Designing an antibody against a Runella YciI family protein

The target is a YciI family protein from the bacterium Runella, possibly a single domain of it. The site spans helices, a short stretch of strand and neighbouring loops, and mixes charged, polar and hydrophobic side chains.

Target sequence: MLYVIHAYDYTDAEALERRMTARPHHLEGAKTLKENGNFVMGGALLDPEGKMIGSMMVVDFDTEDQMNQWLHNDPYVTGKVWERIDAKPFRKADV

Starting antibody Fv: VH: EVQLVESGGGLVQPGGSLRLSCAASGFTLSNYPMSWVRQAPGKGLEWVSVILFSGNTYYADSVKGRFTISRHNSKNTLYLQMNSLRAEDTAVYYCARLLIVSSVWGQGTTVTVSS VL: DIVMTQSPSFLSASVGDRVTITCRASQGVNRFYLAWYQQKPGKAPKLLIYAATRLKSGVPSRFSGSGSGTEFTLTISSLQPEDFATYYCQQEDKQFRTTFGQGTKLEIK

Predicted starting complex, target first:
């Protein structure tokens, strides 16, 4: 099952610093997801000035429980980068 | 298969020092925030300290300046150095990986501060 | 620090009862980083509920969580003998500080 994740960062004065600190660990985790066949795509959401304000990811897990085990252990969660997270089951359009 | 095992607890006089250890197996400790949580006899849980995957450390006000959290990556071991111990530090000390969805706790090690 | 206050501190109940435990925060907390734990005597705490409402895998469905802002609730829909324990709420803030509620001891009537 594919899941689409939309996550938005905290907006306090230290929020971007927390993101930059966690980012190398988050990217390392994404590499592990890819090696295990769980990663489809992902990246930073930007404001009009190009500042990172959130993340989008598409991941593939057999169960919602497995997806949540990964999601809530992600360095952007444990490093308090993401304030709000929305995860939905997702189907790619066949085009 | 994921396990945390604390050691180093004991009886110590006020003003003394003690170092707690927590050996991790089944996961790489430095990839996660790692915490110490204590529980005084008959009391609730009290967070003591955390070390982040980045190496940054944070402390409860009650222990700041007296306790130091650290880790040794090649030994996969977490430490708590406790100095200037007081009677109110008497507790069971748990090592924990406090991830929201997959907490892992050790069995605890008992520290008693008494003259 | 954000103070988490549980009510009641003690609860006496019978097998089959519906039990509700409330955790009130001194200021708004992020529900995504709010958890509930169960602890039995001589044992380490066990996670029951994460993200305020999500049941950890393997936890019985009679447990549920709700709430947002400053008030959060743990509910046990039909109390079982193995549920007699102490329950804690926990929050983590963006300064990486964790606070627990003082606990609710649930005893058999």
């Amino acid at each position: 099952m594919l899941y689409v994740i939309h996550a938005y960062d905290y907006t306090d004065a230290e929020a971007l610093e927390r993101r930059m600190t966690a980012r190398p660990h988050h990217l390392e985790g994404a590499k592990t997801l890819k090696e295990n066949g769980n990663f489809v795509m992902g990246g930073a959401l930007l404001d009009p000035e190009g500042k990172m304000i959130g993340s989008m990811m598409v991941v593939d897990f057999d169960t919602e429980d497995q997806m949540n085990q990964w999601l809530h252990n992600d360095p952007y969660v444990t490093g308090k980068v993401w304030e709000r997270i929305d995860a939905k089951p997702f189907r790619k359009a066949d085009v | 298969e994921v396990q945390l095992v604390e050691s180093g607890g004991g009886l110590v006089q006020p003003g003394g020092s003690l170092r707690l250890s927590c050996a991790a197996s089944g996961f790489t400790l430095s990839n996660y925030p790692m915490s110490w949580v204590r529980q005084a006899p008959g009391k609730g849980l009290e967070w003591v300290s955390v070390i982040l995957f980045s190496g940054n450390t944070y402390y409860a006000d009650s222990v700041k300046g007296r306790f130091t959290i650290s880790r040794h990556n090649s030994k996969n071991t977490l430490y708590l150095q406790m100095n200037s111990l007081r009677a109110e530090d008497t507790a069971v000390y748990y090592c924990a990986r406090l991830l929201i969805v997959s907490s892992v706790w050790g069995q605890g090690t008992t520290v008693t501060v008494s003259s | 620090d954000i103070v988490m206050t549980q009510s009641p501190s003690f609860l006496s109940a019978s097998v089959g009862d519906r039990v509700t435990i409330t955790c009130r925060a001194s200021q708004g907390v992020n529900r995504f980083y709010l958890a509930w734990y169960q602890q039995k005597p001589g044992k380490a705490p066990k996670l029951l509920i994460y993200a305020a409402t999500r049941l950890k895998s393997g936890v019985p469905s009679r447990f549920s969580g709700s709430g947002s802002g400053t008030e959060f609730t743990l509910t046990i829909s039909s109390l079982q003998p193995e549920d007699f324990a102490t329950y804690y709420c926990q929050q983590e803030d963006k300064q990486f500080r964790t606070t627990f509620g003082q606990g609710t001891k649930l005893e058999i009537k």

VH and VL are each numbered sequentially, not by an antibody scheme. Every structure and binding effect here is computed rather than measured. Each trial modifies the current lead, initially the starting Fv, and is compared with it.

1. What happens with VH Leu99Ile and VL Phe96Tyr? Prediction: the pair is expected to hurt binding badly. In the lead, Leu99 in CDR-H3 rests against target Asn73, while Phe96 in CDR-L3 lies against target Arg18, Gly79 and Lys80. The variant cannot be placed reliably. Either the relocated branch or the added hydroxyl could spoil a close fit.

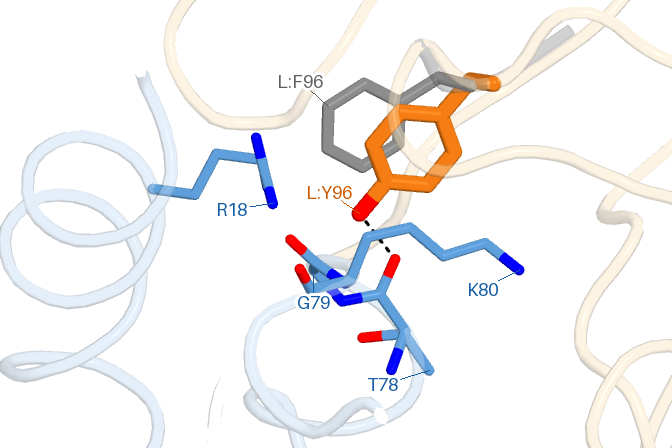
VL Phe96Tyr by target Arg18, Gly79 and Lys80, with the old side chain gray, the new one orange and target residues blue. In every panel, a dashed line is a polar contact in that particular model; the description keeps to bonds found in a majority of the models.

2. How do VL Tyr50Ser and Lys94Asp fare? Prediction: they are far inferior by the score, with no dependable binding geometry. Framework Tyr50 normally meets target His72, and CDR-L3 Lys94 lies along target Tyr10, Asp12 and Arg18. Serine gives up the ring, while aspartate could bring a negative charge near Asp12. Either might be responsible.

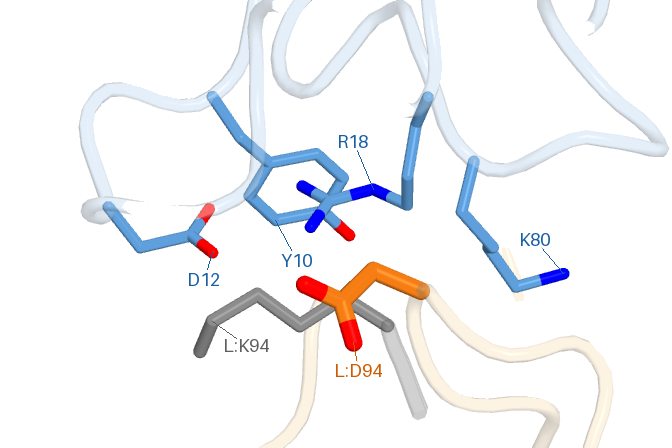
VL Lys94Asp laid onto the lead's pose, with target Tyr10, Asp12, Arg18 and Lys80.

3. What about VL Tyr33His with Arg54Lys? Prediction: together they are predicted to boost binding, and both enter the current lead. In CDR-L1, histidine keeps tyrosine's contacts with target Val77 and Lys80, but loses target Tyr10 and a hydrogen bond to the target's Trp82 backbone. In CDR-L2, a salt bridge to target Glu64 gives way to contact with target Asn68. Nearby, VH Ile100 replaces Leu99 against target Asn73. These exchanges do not readily explain the gain.

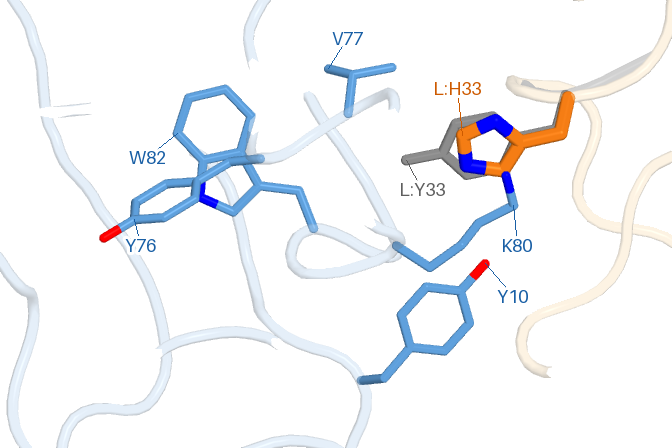
VL Tyr33His with target Tyr10, Val77, Lys80 and Trp82.

4. What does VL Phe96Trp do alone? Prediction: it is predicted to diminish binding sharply. The phenyl ring sits against target Arg18, Gly79 and Lys80, whereas the tryptophan variant yields no trustworthy complex. Glycine lets a ring approach the backbone closely, and that space probably cannot accommodate the larger indole.

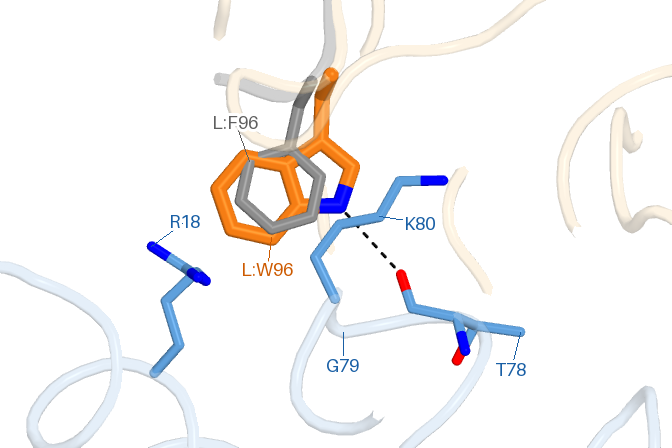
VL Phe96Trp with target Arg18, Thr78, Gly79 and Lys80.

5. How does VL Tyr50His combine with Glu92Ser? Prediction: the combination is expected to hurt considerably. Tyr50 touches target His72, and Glu92 in CDR-L3 lies against target Lys80 and forms a salt bridge with it. The variant's placement is uncertain. Uncharged serine cannot make that bridge, a plausible cost, though the smaller ring at 50 may contribute.

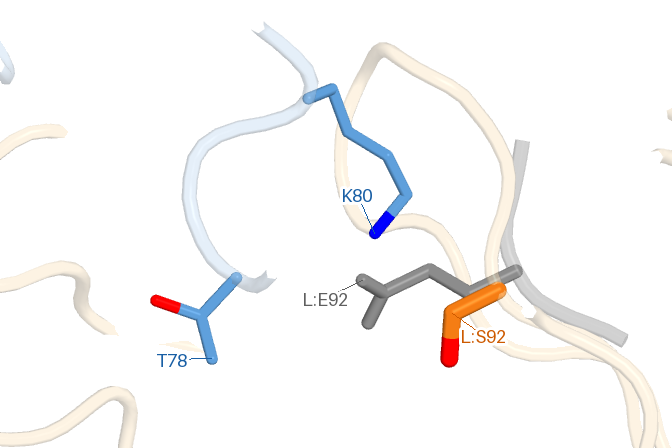
VL Glu92Ser laid onto the lead's pose, with target Thr78 and Lys80.

6. What follows from VH Ile100Phe? Prediction: it is inferior by the score. Isoleucine in this CDR-H3 position contacts target Asn73, while phenylalanine reaches target His72, Val77 and Thr78 instead. VH Phe53 meanwhile loses its contact with Thr78. The ring may gain surface at its neighbour's expense, so a broader footprint need not help.

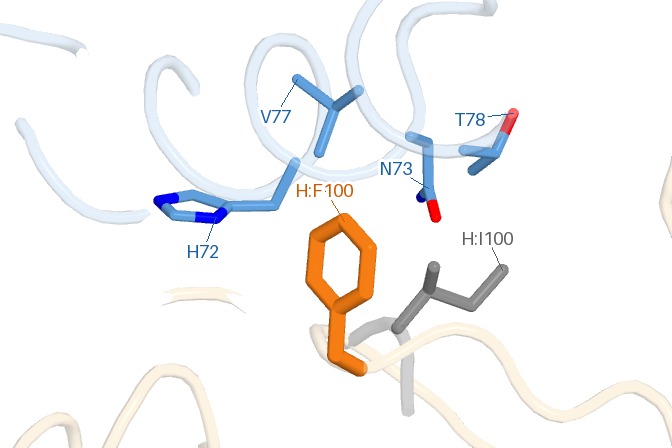
VH Ile100Phe with target His72, Asn73, Val77 and Thr78.

7. What comes of VH Phe53Trp and VL Asn30Tyr? Prediction: they are predicted to diminish binding greatly, and the complex is no longer convincingly modelled. Phe53 in CDR-H2 nestles among target Ala22, His25, Pro75, Thr78 and Gly79. Asn30 in CDR-L1 hydrogen-bonds to target Tyr10 and the target's Glu83 backbone. Extra bulk could disrupt either the snug hydrophobic fit or the polar geometry.

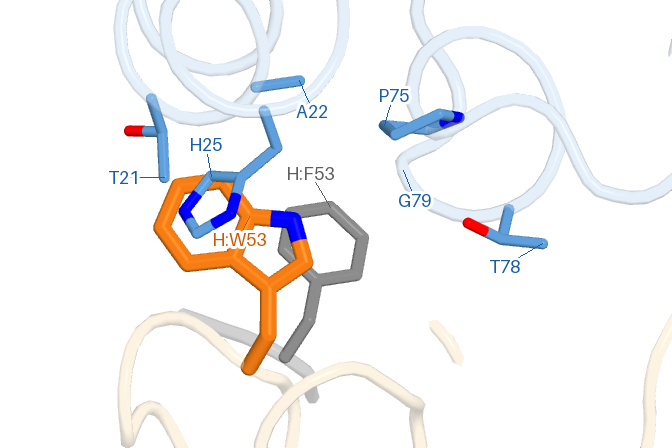
VH Phe53Trp laid onto the lead's pose, with target Ala22, His25, Pro75, Thr78 and Gly79.

8. Where do VL Phe32Ser and Lys54Arg take the design? Prediction: the result is inferior by the score. Phe32 in CDR-L1 covers target Arg84 and Ile85, but serine only grazes Ile85. The restored arginine contacts target Asn68, as lysine does, without recovering its original salt bridge. Lost aromatic packing is the likelier cause, though neither substitution is tested alone.

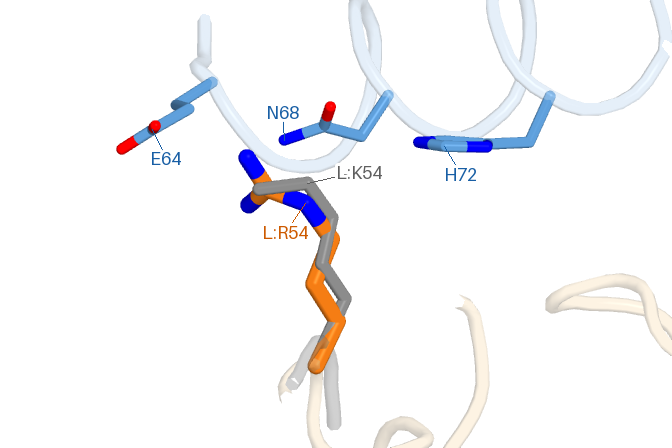
VL Lys54Arg with target Glu64, Asn68 and His72.

9. What is the effect of VH Ser54Tyr with VL Tyr50Thr? Prediction: the pair is expected to hurt substantially. In CDR-H2, serine only brushes target Thr21, whereas tyrosine lies against both Thr21 and target Arg18. However, VL Thr50 loses target His72, and the antibody shifts, taking VH Phe53 off target His25 and Pro75. New CDR-H1 hydrogen bonds to target Asn73 and Thr78 apparently fail to compensate.

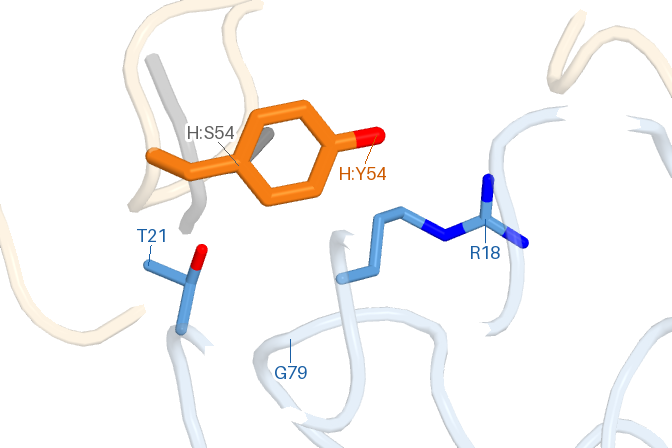
VH Ser54Tyr with target Arg18, Thr21 and Gly79, the old binder laid onto the new pose.

10. How do VH Phe53Thr and VL Ser57Asp compare? Prediction: they are predicted to diminish binding. Threonine keeps only a faint touch on target His25, abandoning the rest of the patch that phenylalanine fills. In CDR-L2, Ser57 skims target Gln69, while aspartate sits near the similarly charged target Asp65. Lost packing and repulsion are both plausible costs.

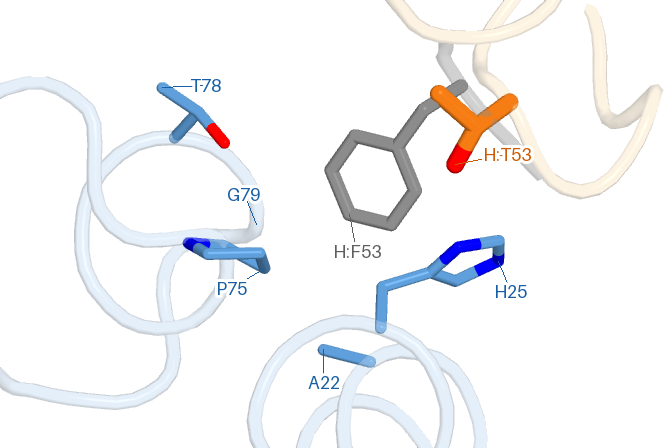
VH Phe53Thr with target Ala22, His25, Pro75, Thr78 and Gly79.

11. What do VH Ser102Asn and VL Tyr50Asn bring? Prediction: this variant is far inferior by the score. CDR-H3 Ser102 hydrogen-bonds to target Asn73, but its replacement merely brushes target His72. VL Asn50 makes no stable contact where tyrosine meets His72. The antibody shifts, gaining the CDR-H1 contacts seen in trial 9 and losing the hydrogen bond from VL Asn30 to target Tyr10. Both trials remove Tyr50, suggesting that it helps orient the antibody.

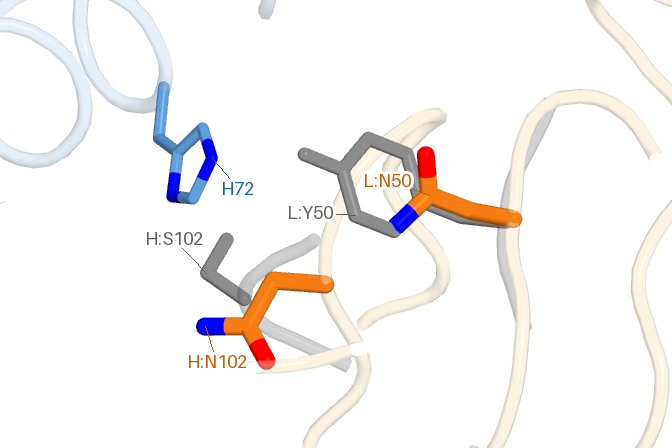
VH Ser102Asn and VL Tyr50Asn with target His72, the old binder laid onto the new pose.

12. What happens with VH Pro33Asn and Val101Ser? Prediction: they are expected to help, and both join the current lead. In CDR-H1, proline simply rests on target Thr78, whereas asparagine hydrogen-bonds to its backbone. In CDR-H3, valine's contact with target Gln69 becomes serine's contact and hydrogen bond with target His72. These polar interactions may outweigh the lost bond between VH Ser102 and target Asn73, though the credit cannot be divided.

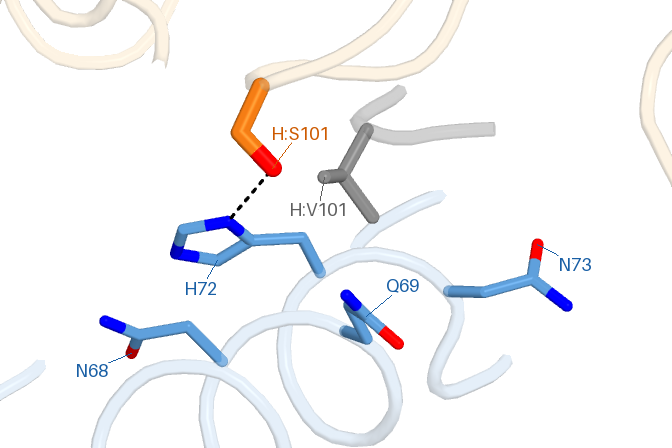
VH Val101Ser with target Asn68, Gln69, His72 and Asn73.

13. How does the lead respond to VL Tyr50Asp and Lys94Arg? Prediction: the pair is predicted to diminish binding. Tyr50 now only grazes target His72, and aspartate hydrogen-bonds to it. Arginine keeps lysine's contacts with target Tyr10 and Asp12 and adds a salt bridge to Asp12, but brings its charge close to target Arg18. That repulsion, or the cost of stripping water from aspartate, may outweigh the new bonds.

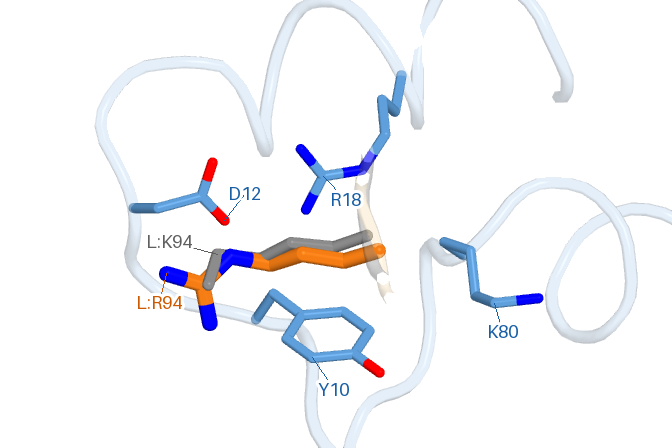
VL Lys94Arg with target Tyr10, Asp12, Arg18 and Lys80.

14. What about VL Glu92Tyr with Phe96Trp? Prediction: they are expected to hurt severely, leaving no credible docked arrangement. In the lead, both positions contact target Lys80, and Phe96 also meets target Arg18 and Gly79. Tyrosine cannot supply glutamate's salt bridge, but tryptophan alone does similar damage in trial 4, so this says little about position 92.

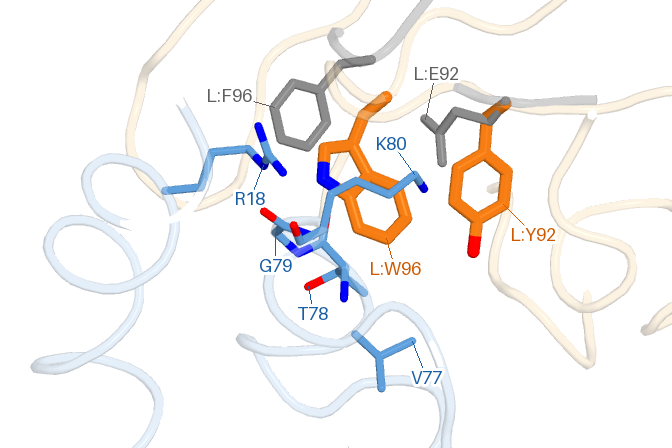
VL Phe96Trp and Glu92Tyr laid onto the lead's pose, with target Arg18, Val77, Thr78, Gly79 and Lys80.

15. What does VL Thr98Ser change? Prediction: it is superior by the score and is carried into the current lead. Neither side chain at this CDR-L3 position consistently contacts the target. Elsewhere, VH Ile100 moves from target Val77 to Asn73, VH Ser101 leaves target His72 for Gln69, giving up its hydrogen bond, and VL Phe32 meets His72. Any benefit is presumably indirect, perhaps through how the loops settle.

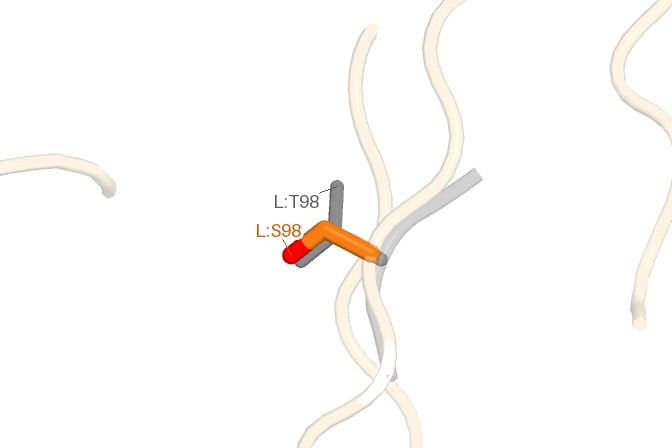
VL Thr98Ser, with no target residue close enough to be drawn.

16. How does VL Asp93Tyr fare? Prediction: it is predicted to diminish binding markedly. This CDR-L3 aspartate makes only glancing contact with target Lys80, and tyrosine finds no lasting partner. The antibody shifts, separating VH Ile100 from target Asn73, VH Ser101 from target Gln69 and VL Asn30 from target Tyr10. Aspartate may support the loop's shape or provide useful negative charge near Lys80.

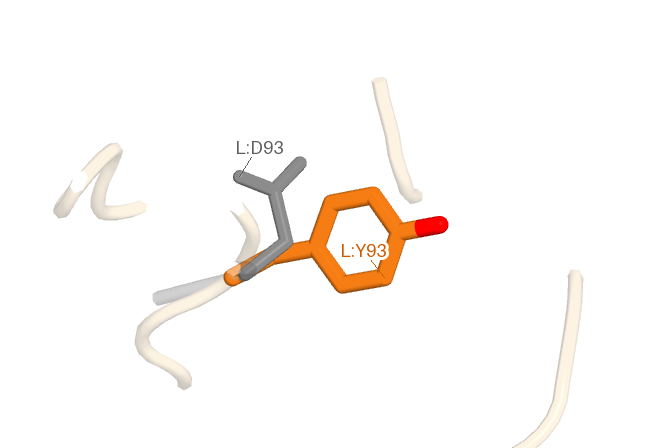
VL Asp93Tyr, the old binder laid onto the new pose, with no target residue close enough to be drawn.

The best design overall comes from trial 15 and carries VH Pro33Asn and Val101Ser with VL Tyr33His, Arg54Lys and Thr98Ser. It is far superior to the start by the score, and its interface is modelled with confidence.

Final antibody Fv: VH: EVQLVESGGGLVQPGGSLRLSCAASGFTLSNYNMSWVRQAPGKGLEWVSVILFSGNTYYADSVKGRFTISRHNSKNTLYLQMNSLRAEDTAVYYCARLLISSSVWGQGTTVTVSS VL: DIVMTQSPSFLSASVGDRVTITCRASQGVNRFHLAWYQQKPGKAPKLLIYAATKLKSGVPSRFSGSGSGTEFTLTISSLQPEDFATYYCQQEDKQFRSTFGQGTKLEIK

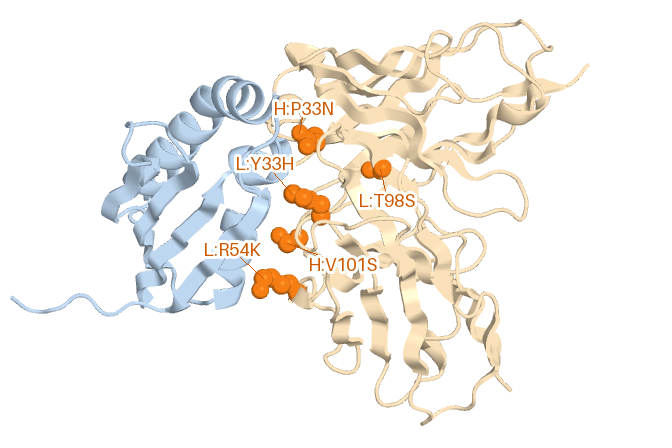
The final complex, with the target pale blue, the binder pale orange and side chains that differ from the start as orange spheres.

For this target, the predictions favor aromatic rings of the right size. VH Phe53 fills the patch around target Ala22, His25 and Pro75, and VL Phe96 fits against target Arg18, Gly79 and Lys80. VL Phe32 covers target Arg84 and Ile85 and joins VL Tyr50 at target His72. Every variant replacing Tyr50 fares worse, although each carries a second substitution.

Around these rings, the predictions favor compact polar residues: VH Asn33 at the target's Thr78 backbone, VH Ser101 by target Gln69, and VL Asn30 at target Tyr10 and Glu83. Target Lys80 suits VL His33 and the acidic VL Glu92, with VL Asp93 nearby. Lysine is the favored choice at VL 54, by target Asn68, and at VL 94, between target Asp12 and Arg18.

The clearest things to avoid, each tested alone, are tryptophan at VL 96, tyrosine at VL 93 and phenylalanine at VH 100. Paired trials also argue against shrinking the aromatic anchors or placing like charges near target Asp12, Arg18 or Asp65.